# Mutating a minibinder against a mycobacterial DUF1795 protein

The target is a DUF1795 domain-containing protein from Mycobacterium.

Target sequence: MRLHSEATDEPLLAIPKPAGWTFSTRENSSLVRGALSKPSLEASGFTPSFVVALANVTGDASTPEQALDTERAGRAQKVKIDNDEPGTQCGYPSRTLTYTYEGRASTTLMIAAEDELQNIWISTVDTQTIEPNNPEYLAAKRTILDGFQFSLPNNNQ

Starting binder sequence: MSKYDEQVVKSLEQTLELIKDFDSYGAEQLKKFTKKNIKDIKEGKLKLSLFELMEIEFRALKFVGKN

Backbone model:
Amino acid sequence: MRLHSEATDEPLLAIPKPAGWTFSTRENSSLVRGALSKPSLEASGFTPSFVVALANVTGDASTPEQALDTERAGRAQKVKIDNDEPGTQCGYPSRTLTYTYEGRASTTLMIAAEDELQNIWISTVDTQTIEPNNPEYLAAKRTILDGFQFSLPNNNQ
Amino acid sequence: MSKYDEQVVKSLEQTLELIKDFDSYGAEQLKKFTKKNIKDIKEGKLKLSLFELMEIEFRALKFVGKN
Repeated sequence: MRLHSEATDEPLLAIPKPAGWTFSTRENSSLVRGALSKPSLEASGFTPSFVVALANVTGDASTPEQALDTERAGRAQKVKIDNDEPGTQCGYPSRTLTYTYEGRASTTLMIAAEDELQNIWISTVDTQTIEPNNPEYLAAKRTILDGFQFSLPNNNQ
Repeated sequence: MSKYDEQVVKSLEQTLELIKDFDSYGAEQLKKFTKKNIKDIKEGKLKLSLFELMEIEFRALKFVGKN
């Protein structure tokens, strides 16, 4: 499903919605572009969720790789990064971080790109759960993170 | 302010509006913390990371996710 864009020059975002997951735009803001949750998987007062953000970091980062490095460094100041998997997503540089935050198993997929106007963009999909080994959560996590779409508008010509 | 700082301030202001009608101790502390972050960013005293913003958003979700 396509996520909200605030301007025509922003990267286009789309996220899979697995069966039984609820999509919400109530939390949307300048940075937050959508959320998924599954209330039936609530445990210990916490509902597993995915939150998508999009930021223009032009002037704060000069390359997509620097944007990813900066975001990783910021998280590493607050949590122990258990795994950092560099890669590509939709043809753009990506990293997938895993860590524990306040007793919740956490994963961050982040994708960064430079557009034709030399804007530097970063998008993140953050997910947290109390029950990281739940098979329904693991299946949804694979579907959502593998299927997350990020494209620059010029690349969609 | 940078484009990023403008996005952060706007997002935090939208989060305050989202939780404005919750008045529990936790909600009032989150509003207070969020307002202080906005002020400090606008004064050039704070660069809020995307992770720190997402911490605020996940805390806010606890109040609104009951629908």

All structures and changes in binding described here are computed predictions, not laboratory measurements.

## Design 1: L50F

Introduced into the starting binder, L50F is a large setback for predicted binding. Binder Leu50, in helix 3, rests against target Glu71. Phenylalanine also reaches target Leu31, Ala53, Ala55 and Thr124, but the extra contact may reflect crowding by the rigid ring. The starting binder remains the template, the best design so far, on which each new design is built.

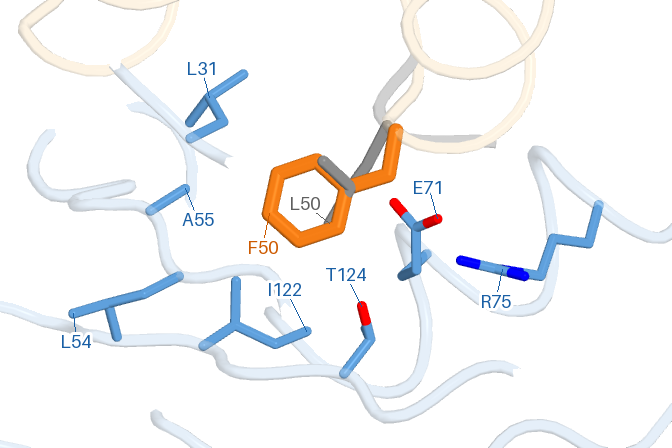
L50F is shown with the old side chain gray, the new one orange and target residues, including Leu31, Ala55 and Glu71, blue. The close-ups each come from a single predicted structure, whose polar contacts are dashed; the text follows the consensus of the predictions, so the two can differ.

## Design 2: S2Y and Q7T

Once S2Y and Q7T are introduced, the modelled interaction weakens. Binder Ser2, in the opening loop, hydrogen-bonds to target Asp60, whereas tyrosine only leans on it. In helix 1, binder Gln7 bonds to the target backbone at Ser30, Leu54 and Asn56. Threonine touches target Ser30 and Leu31 but seems too short to make those bonds. Either loss could be responsible.

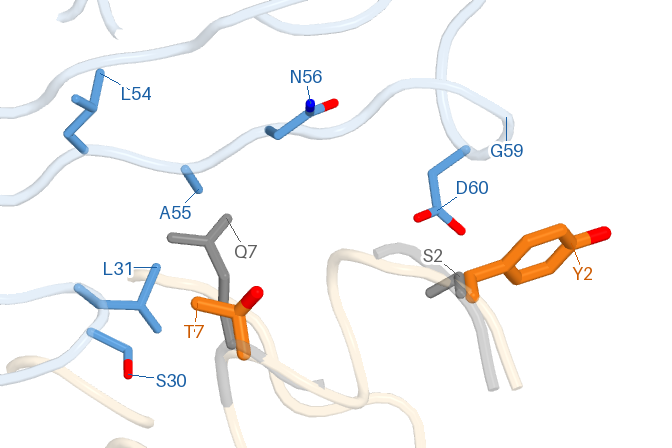
S2Y and Q7T appear with target Ser30, Leu54, Asn56 and Asp60.

## Design 3: Y4H and M54A

The prediction for Y4H with M54A: probable impairment, and a large one. Binder Tyr4, in helix 1, covers target Ala55 and Val57 and shares a backbone hydrogen bond with Asn56; histidine keeps only the Val57 contact. In helix 3, alanine trades the contact of binder Met54 with target Val51 for one with Asp126. Both mutations plausibly cost nonpolar packing.

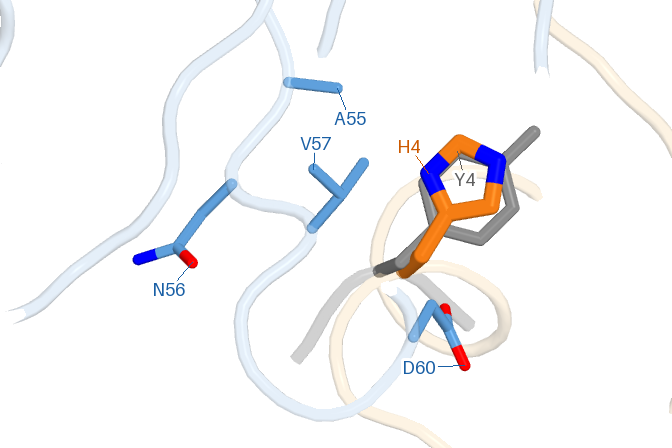
Y4H is shown beside target Ala55, Asn56 and Val57.

## Design 4: L50H and F51L

Introduced together, L50H and F51L are a setback for predicted binding. Binder His50 touches target Ala53 and hydrogen-bonds to Arg75. Its helix 3 neighbor Phe51 lies against target Arg75, Lys78, Tyr99 and Tyr101 and bonds through its backbone to Glu71, but leucine retains only Tyr101. The new polar contact may be poor compensation for the lost aromatic packing.

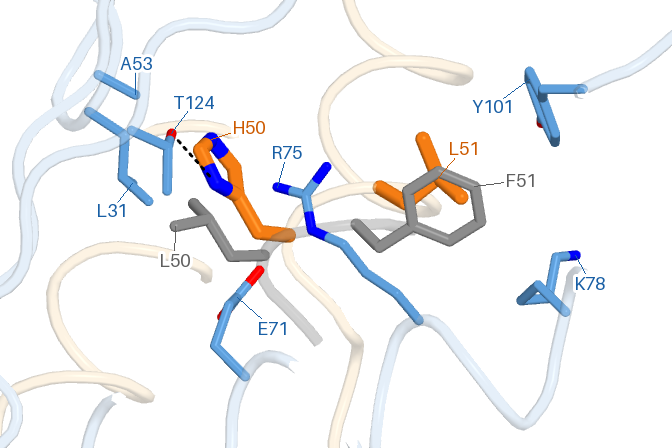
L50H and F51L appear among target Ala53, Glu71, Arg75 and Tyr101.

## Design 5: F51Y and E55F

With F51Y and E55F in place, the computed interaction weakens sharply. Binder Tyr51 keeps the phenylalanine's contacts and adds target Val79. A turn along helix 3, Phe55 touches target Tyr101, as the glutamate does, and adds Gln128. These contacts do not explain the decline, although binder Gln7 loses its bond to target Leu54 elsewhere.

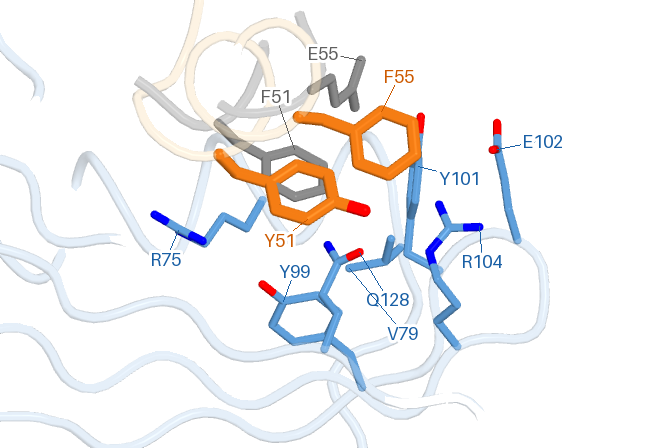
F51Y and E55F are shown with target Val79, Tyr101 and Gln128.

## Design 6: L53I

The prediction for L53I: a probable wash. At this helix 3 position of the binder, leucine and isoleucine both meet target Leu31, which suggests that either nonpolar shape serves. The template keeps leucine.

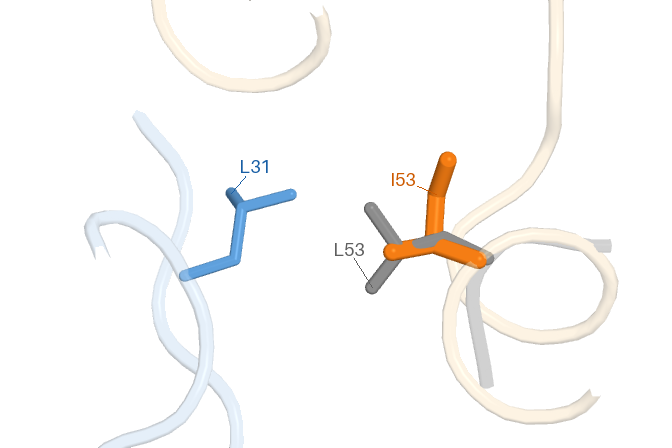
L53I is shown next to target Leu31.

## Design 7: E52R and E57D

Introduced into helix 3, E52R and E57D are a setback for predicted binding. Binder Glu52 forms a salt bridge with target Lys78, and arginine turns this into a meeting of positive charges. Binder Glu57 lies against target Val32, while the shorter aspartate only grazes Val32 and Ser29. Repulsion and lost reach could both contribute.

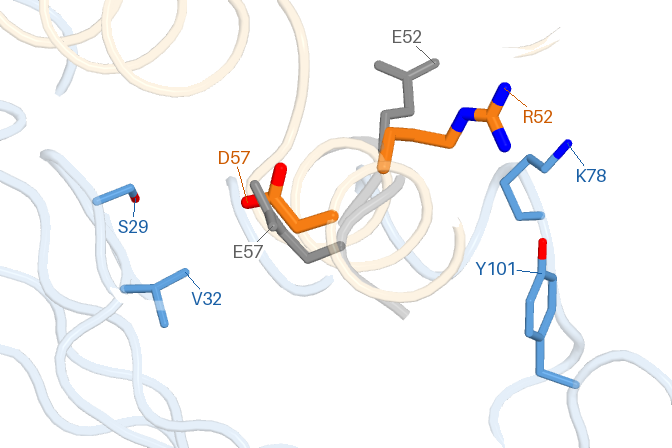
E52R and E57D appear with target Ser29, Val32 and Lys78.

## Design 8: F51P

Once F51P is introduced, the modelled interaction weakens greatly. Binder Pro51 touches target Glu71 and Arg75 but leaves Lys78, Tyr99 and Tyr101. Proline also has no amide hydrogen to donate, and the backbone bond to target Glu71 disappears. This lone mutation suggests that the ring, the backbone bond or both are important.

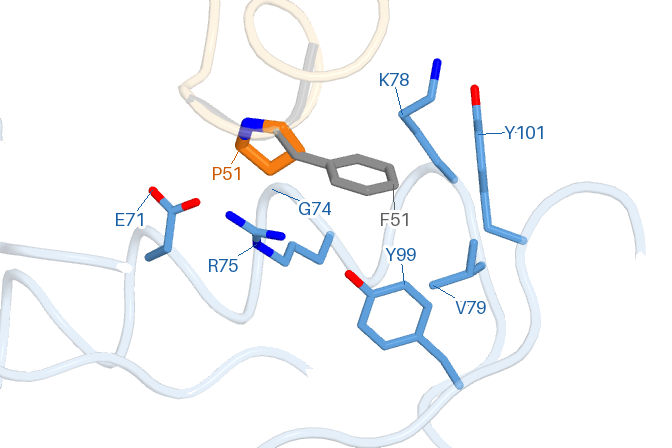
F51P is shown among target Glu71, Arg75, Lys78, Tyr99 and Tyr101.

## Design 9: S11A

The computed verdict on S11A: a probable wash. Binder Ser11, in helix 1, hydrogen-bonds to target Ser29. Alanine gives up that bond, still touches target Leu31 and gains a backbone bond to Ser30, perhaps an even trade. The template is unchanged.

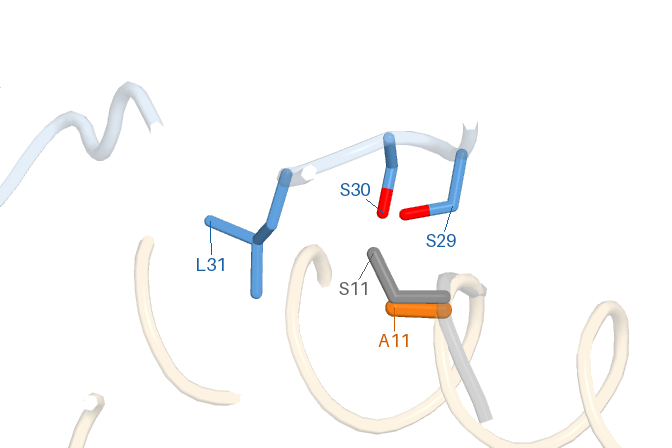
S11A appears beside target Ser29, Ser30 and Leu31.

## Design 10: R59K

Introduced into the template, R59K is an improvement for predicted binding. Neither arginine nor lysine at this helix 3 position stays in touch with the target, so local contacts offer no explanation. The effect may be indirect: binder Leu50 gains contact with target Ala55, binder Gln7 gains a backbone bond to target Ser30 while losing its bond to Leu54, and binder Ser11 loses its bond to target Ser29. This design becomes the template.

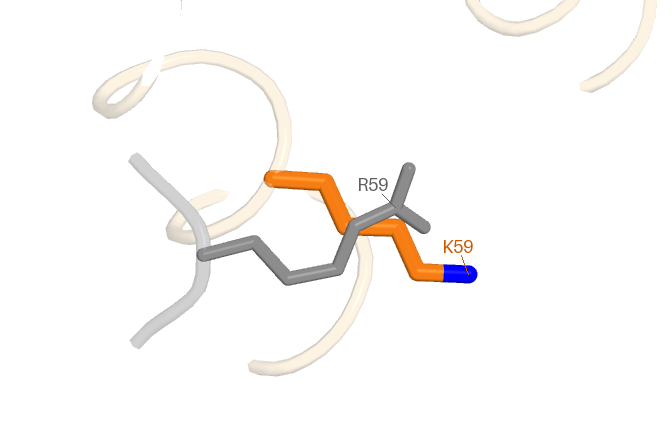
R59K is shown with no target residue near enough to draw.

## Design 11: L50F and F51W

Once L50F and F51W are introduced, the predicted interaction weakens markedly. Binder Phe50 adds target Thr124 but loses the backbone bond that Leu50 now makes to target Glu71. Binder Trp51 gains target Val79 and loses Tyr99. Since L50F alone fares badly in the starting binder, the decline cannot be pinned on tryptophan.

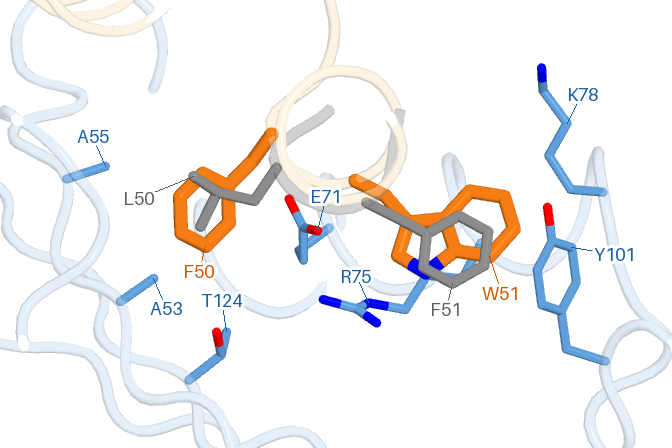
L50F and F51W appear with target Glu71, Arg75, Tyr101 and Thr124.

## Design 12: E52N

The prediction for E52N: probably no change. In this template, binder Glu52 rests on target Lys78 without a salt bridge, so little may be lost when asparagine merely brushes target Gly74, Gln77 and Lys78. Unlike arginine, it also brings no repelling charge. The template keeps glutamate.

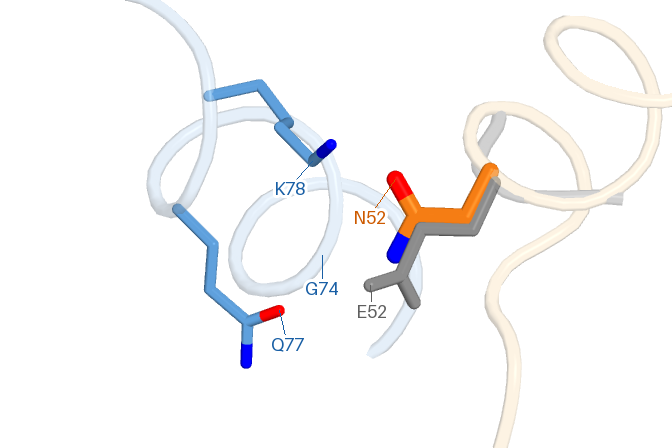
E52N is shown near target Gly74, Gln77 and Lys78.

## Design 13: Y4E

Introduced into helix 1, Y4E is a large setback for modelled binding. Glutamate keeps the tyrosine's contact with target Val57, loses Ala55 and puts a negative charge near Asp60. Together with the design containing Y4H, this suggests that the target strand prefers a large ring with ample nonpolar surface.

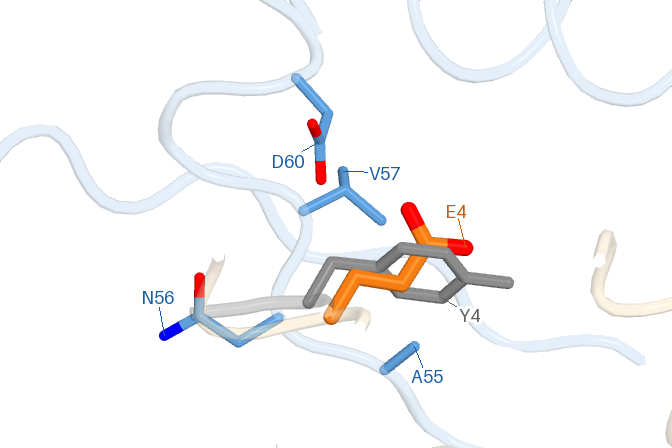
Y4E appears beside target Ala55, Val57 and Asp60.

## Design 14: S11Q and L61Y

With S11Q and L61Y in place, the computed interaction weakens steeply. Binder Ser11 now only skims target Ser29 and Ser30, whereas glutamine bonds to Ser29 and touches Leu31. In helix 3, binder Tyr61 keeps the leucine's contact with target Glu27 and bonds to the backbone of Arg26. These gains leave the result unexplained, though either larger side chain might be hard to accommodate.

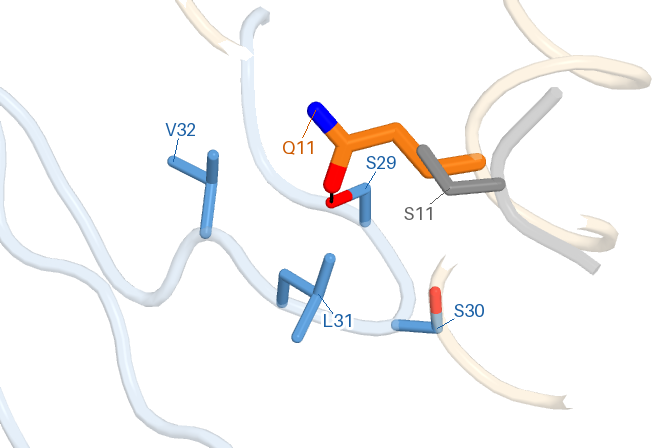
S11Q is shown with target Ser29, Ser30, Leu31 and Val32.

## Design 15: M54T and G65Y

The prediction for M54T with G65Y: probable severe impairment. Binder Met54 lies against target Val32 in this template, while threonine meets Val51 and Asp126. Near the end of helix 3, binder Gly65 bonds through its backbone to target Arg26, while tyrosine engages Ser37. Either exchange may be costly.

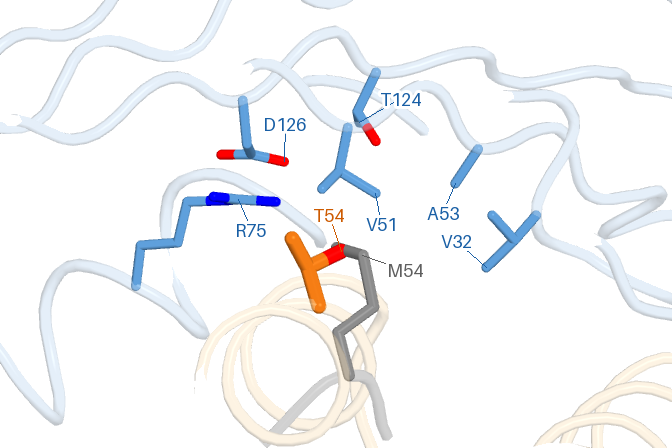
M54T appears among target Val32, Val51 and Asp126.

## Design 16: M54I

Introduced alone, M54I is a large setback for predicted binding. In place of the methionine's packing against target Val32, binder Ile54 makes only glancing contact with target Val32, Val51, Ala53 and Asp126. The site appears to need a long, flexible side chain, which also fits the designs carrying alanine and threonine here.

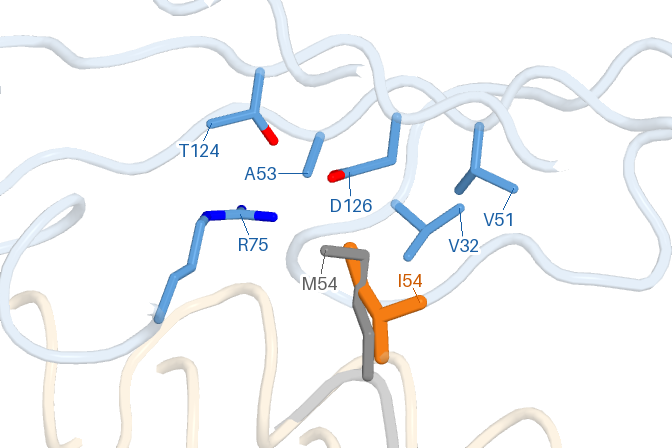
M54I is shown with target Val32, Val51, Ala53 and Asp126.

## Design 17: S11A on the R59K template

Once S11A is introduced alongside R59K, the modelled interaction strengthens. Binder Ser11 hardly engages target Ser29 and Ser30, whereas alanine makes a backbone hydrogen bond to Ser30. In the starting binder the same mutation sacrifices a bond to target Ser29. Here that bond is already absent, which may turn an even trade into a gain. The template now carries S11A and R59K.

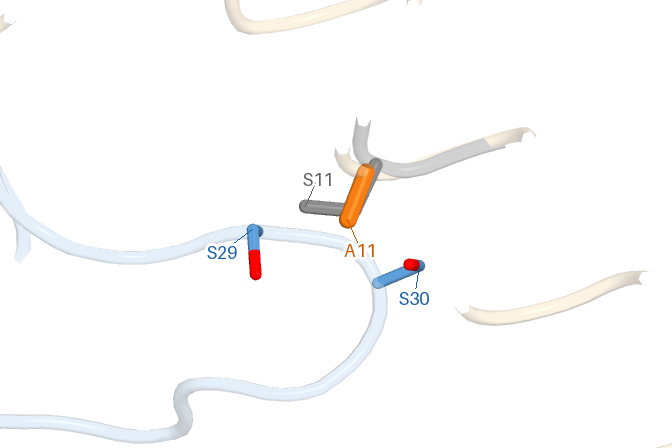
S11A appears next to target Ser29 and Ser30.

## Design 18: V8E and G65D

The prediction for V8E with G65D: probable improvement. Binder Gly65 now scarcely reaches target Arg26, but aspartate forms a salt bridge with it. In helix 1, binder Val8 grazes target Leu31, and glutamate makes no lasting contact. Elsewhere, binder Lys3 gains a hydrogen bond to target Asn119. The salt bridge is a plausible contributor, but neither mutation is tested alone. Both join the template.

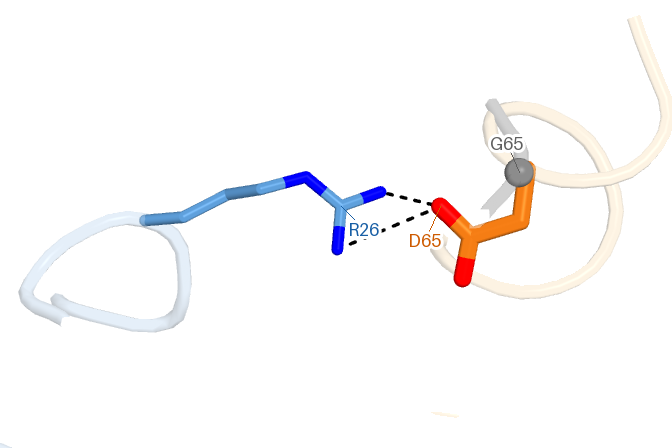
G65D is shown with target Arg26.

## Design 19: L61H

Introduced into the template, L61H is a neutral change for predicted binding. Binder His61 rests on target Glu27 just as leucine does, suggesting that this contact tolerates a polar side chain of modest size. The mutation is not carried forward.

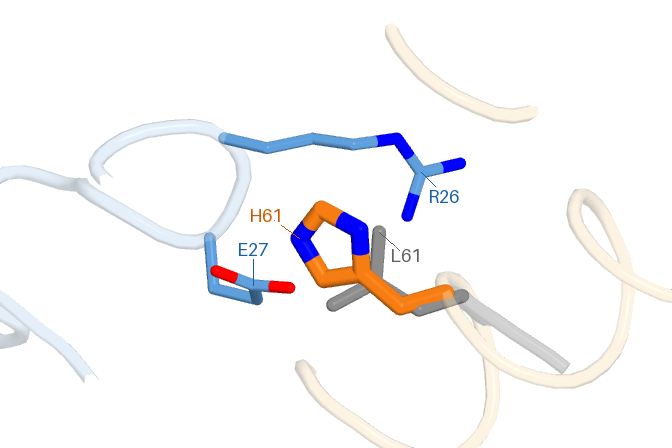
L61H appears beside target Arg26 and Glu27.

## V8E, S11A, R59K and G65D together

Design 18 is the best overall. Its predicted binding is far better than that of the starting binder, and its interface is modelled with confidence.

Final sequence: MSKYDEQEVKALEQTLELIKDFDSYGAEQLKKFTKKNIKDIKEGKLKLSLFELMEIEFKALKFVDKN

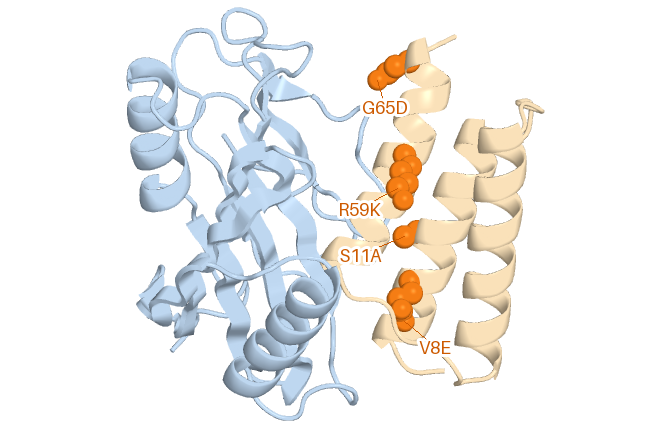
The final complex is shown with the target pale blue, the binder pale orange and the side chains from V8E, S11A, R59K and G65D as orange spheres.

## What the target wants from a binder

The predictions favor an interface carried by helices 1 and 3. In helix 3, they favor leucine at binder position 50, against target Leu31, Ala55 and Glu71; phenylalanine at 51, against target Arg75, Lys78 and Tyr101; and a long, flexible methionine at 54, reaching target Val32 and Ala53.

In helix 1, they favor tyrosine at position 4, over target Ala55 and Val57, and probably glutamine at 7, which can reach the target backbone. A small alanine at 11 helps once lysine occupies 59. Acidic residues at binder positions 8 and 65 are favored as a pair, with the latter meeting target Arg26. Isoleucine at 53, asparagine at 52 and histidine at 61 are tolerated.

The predictions disfavor phenylalanine at binder position 50, proline at 51, isoleucine at 54 and glutamate at 4. Paired mutations suggest, less firmly, avoiding a positive charge beside target Lys78 and large side chains at binder positions 11, 55, 61 and 65, even where they add contacts.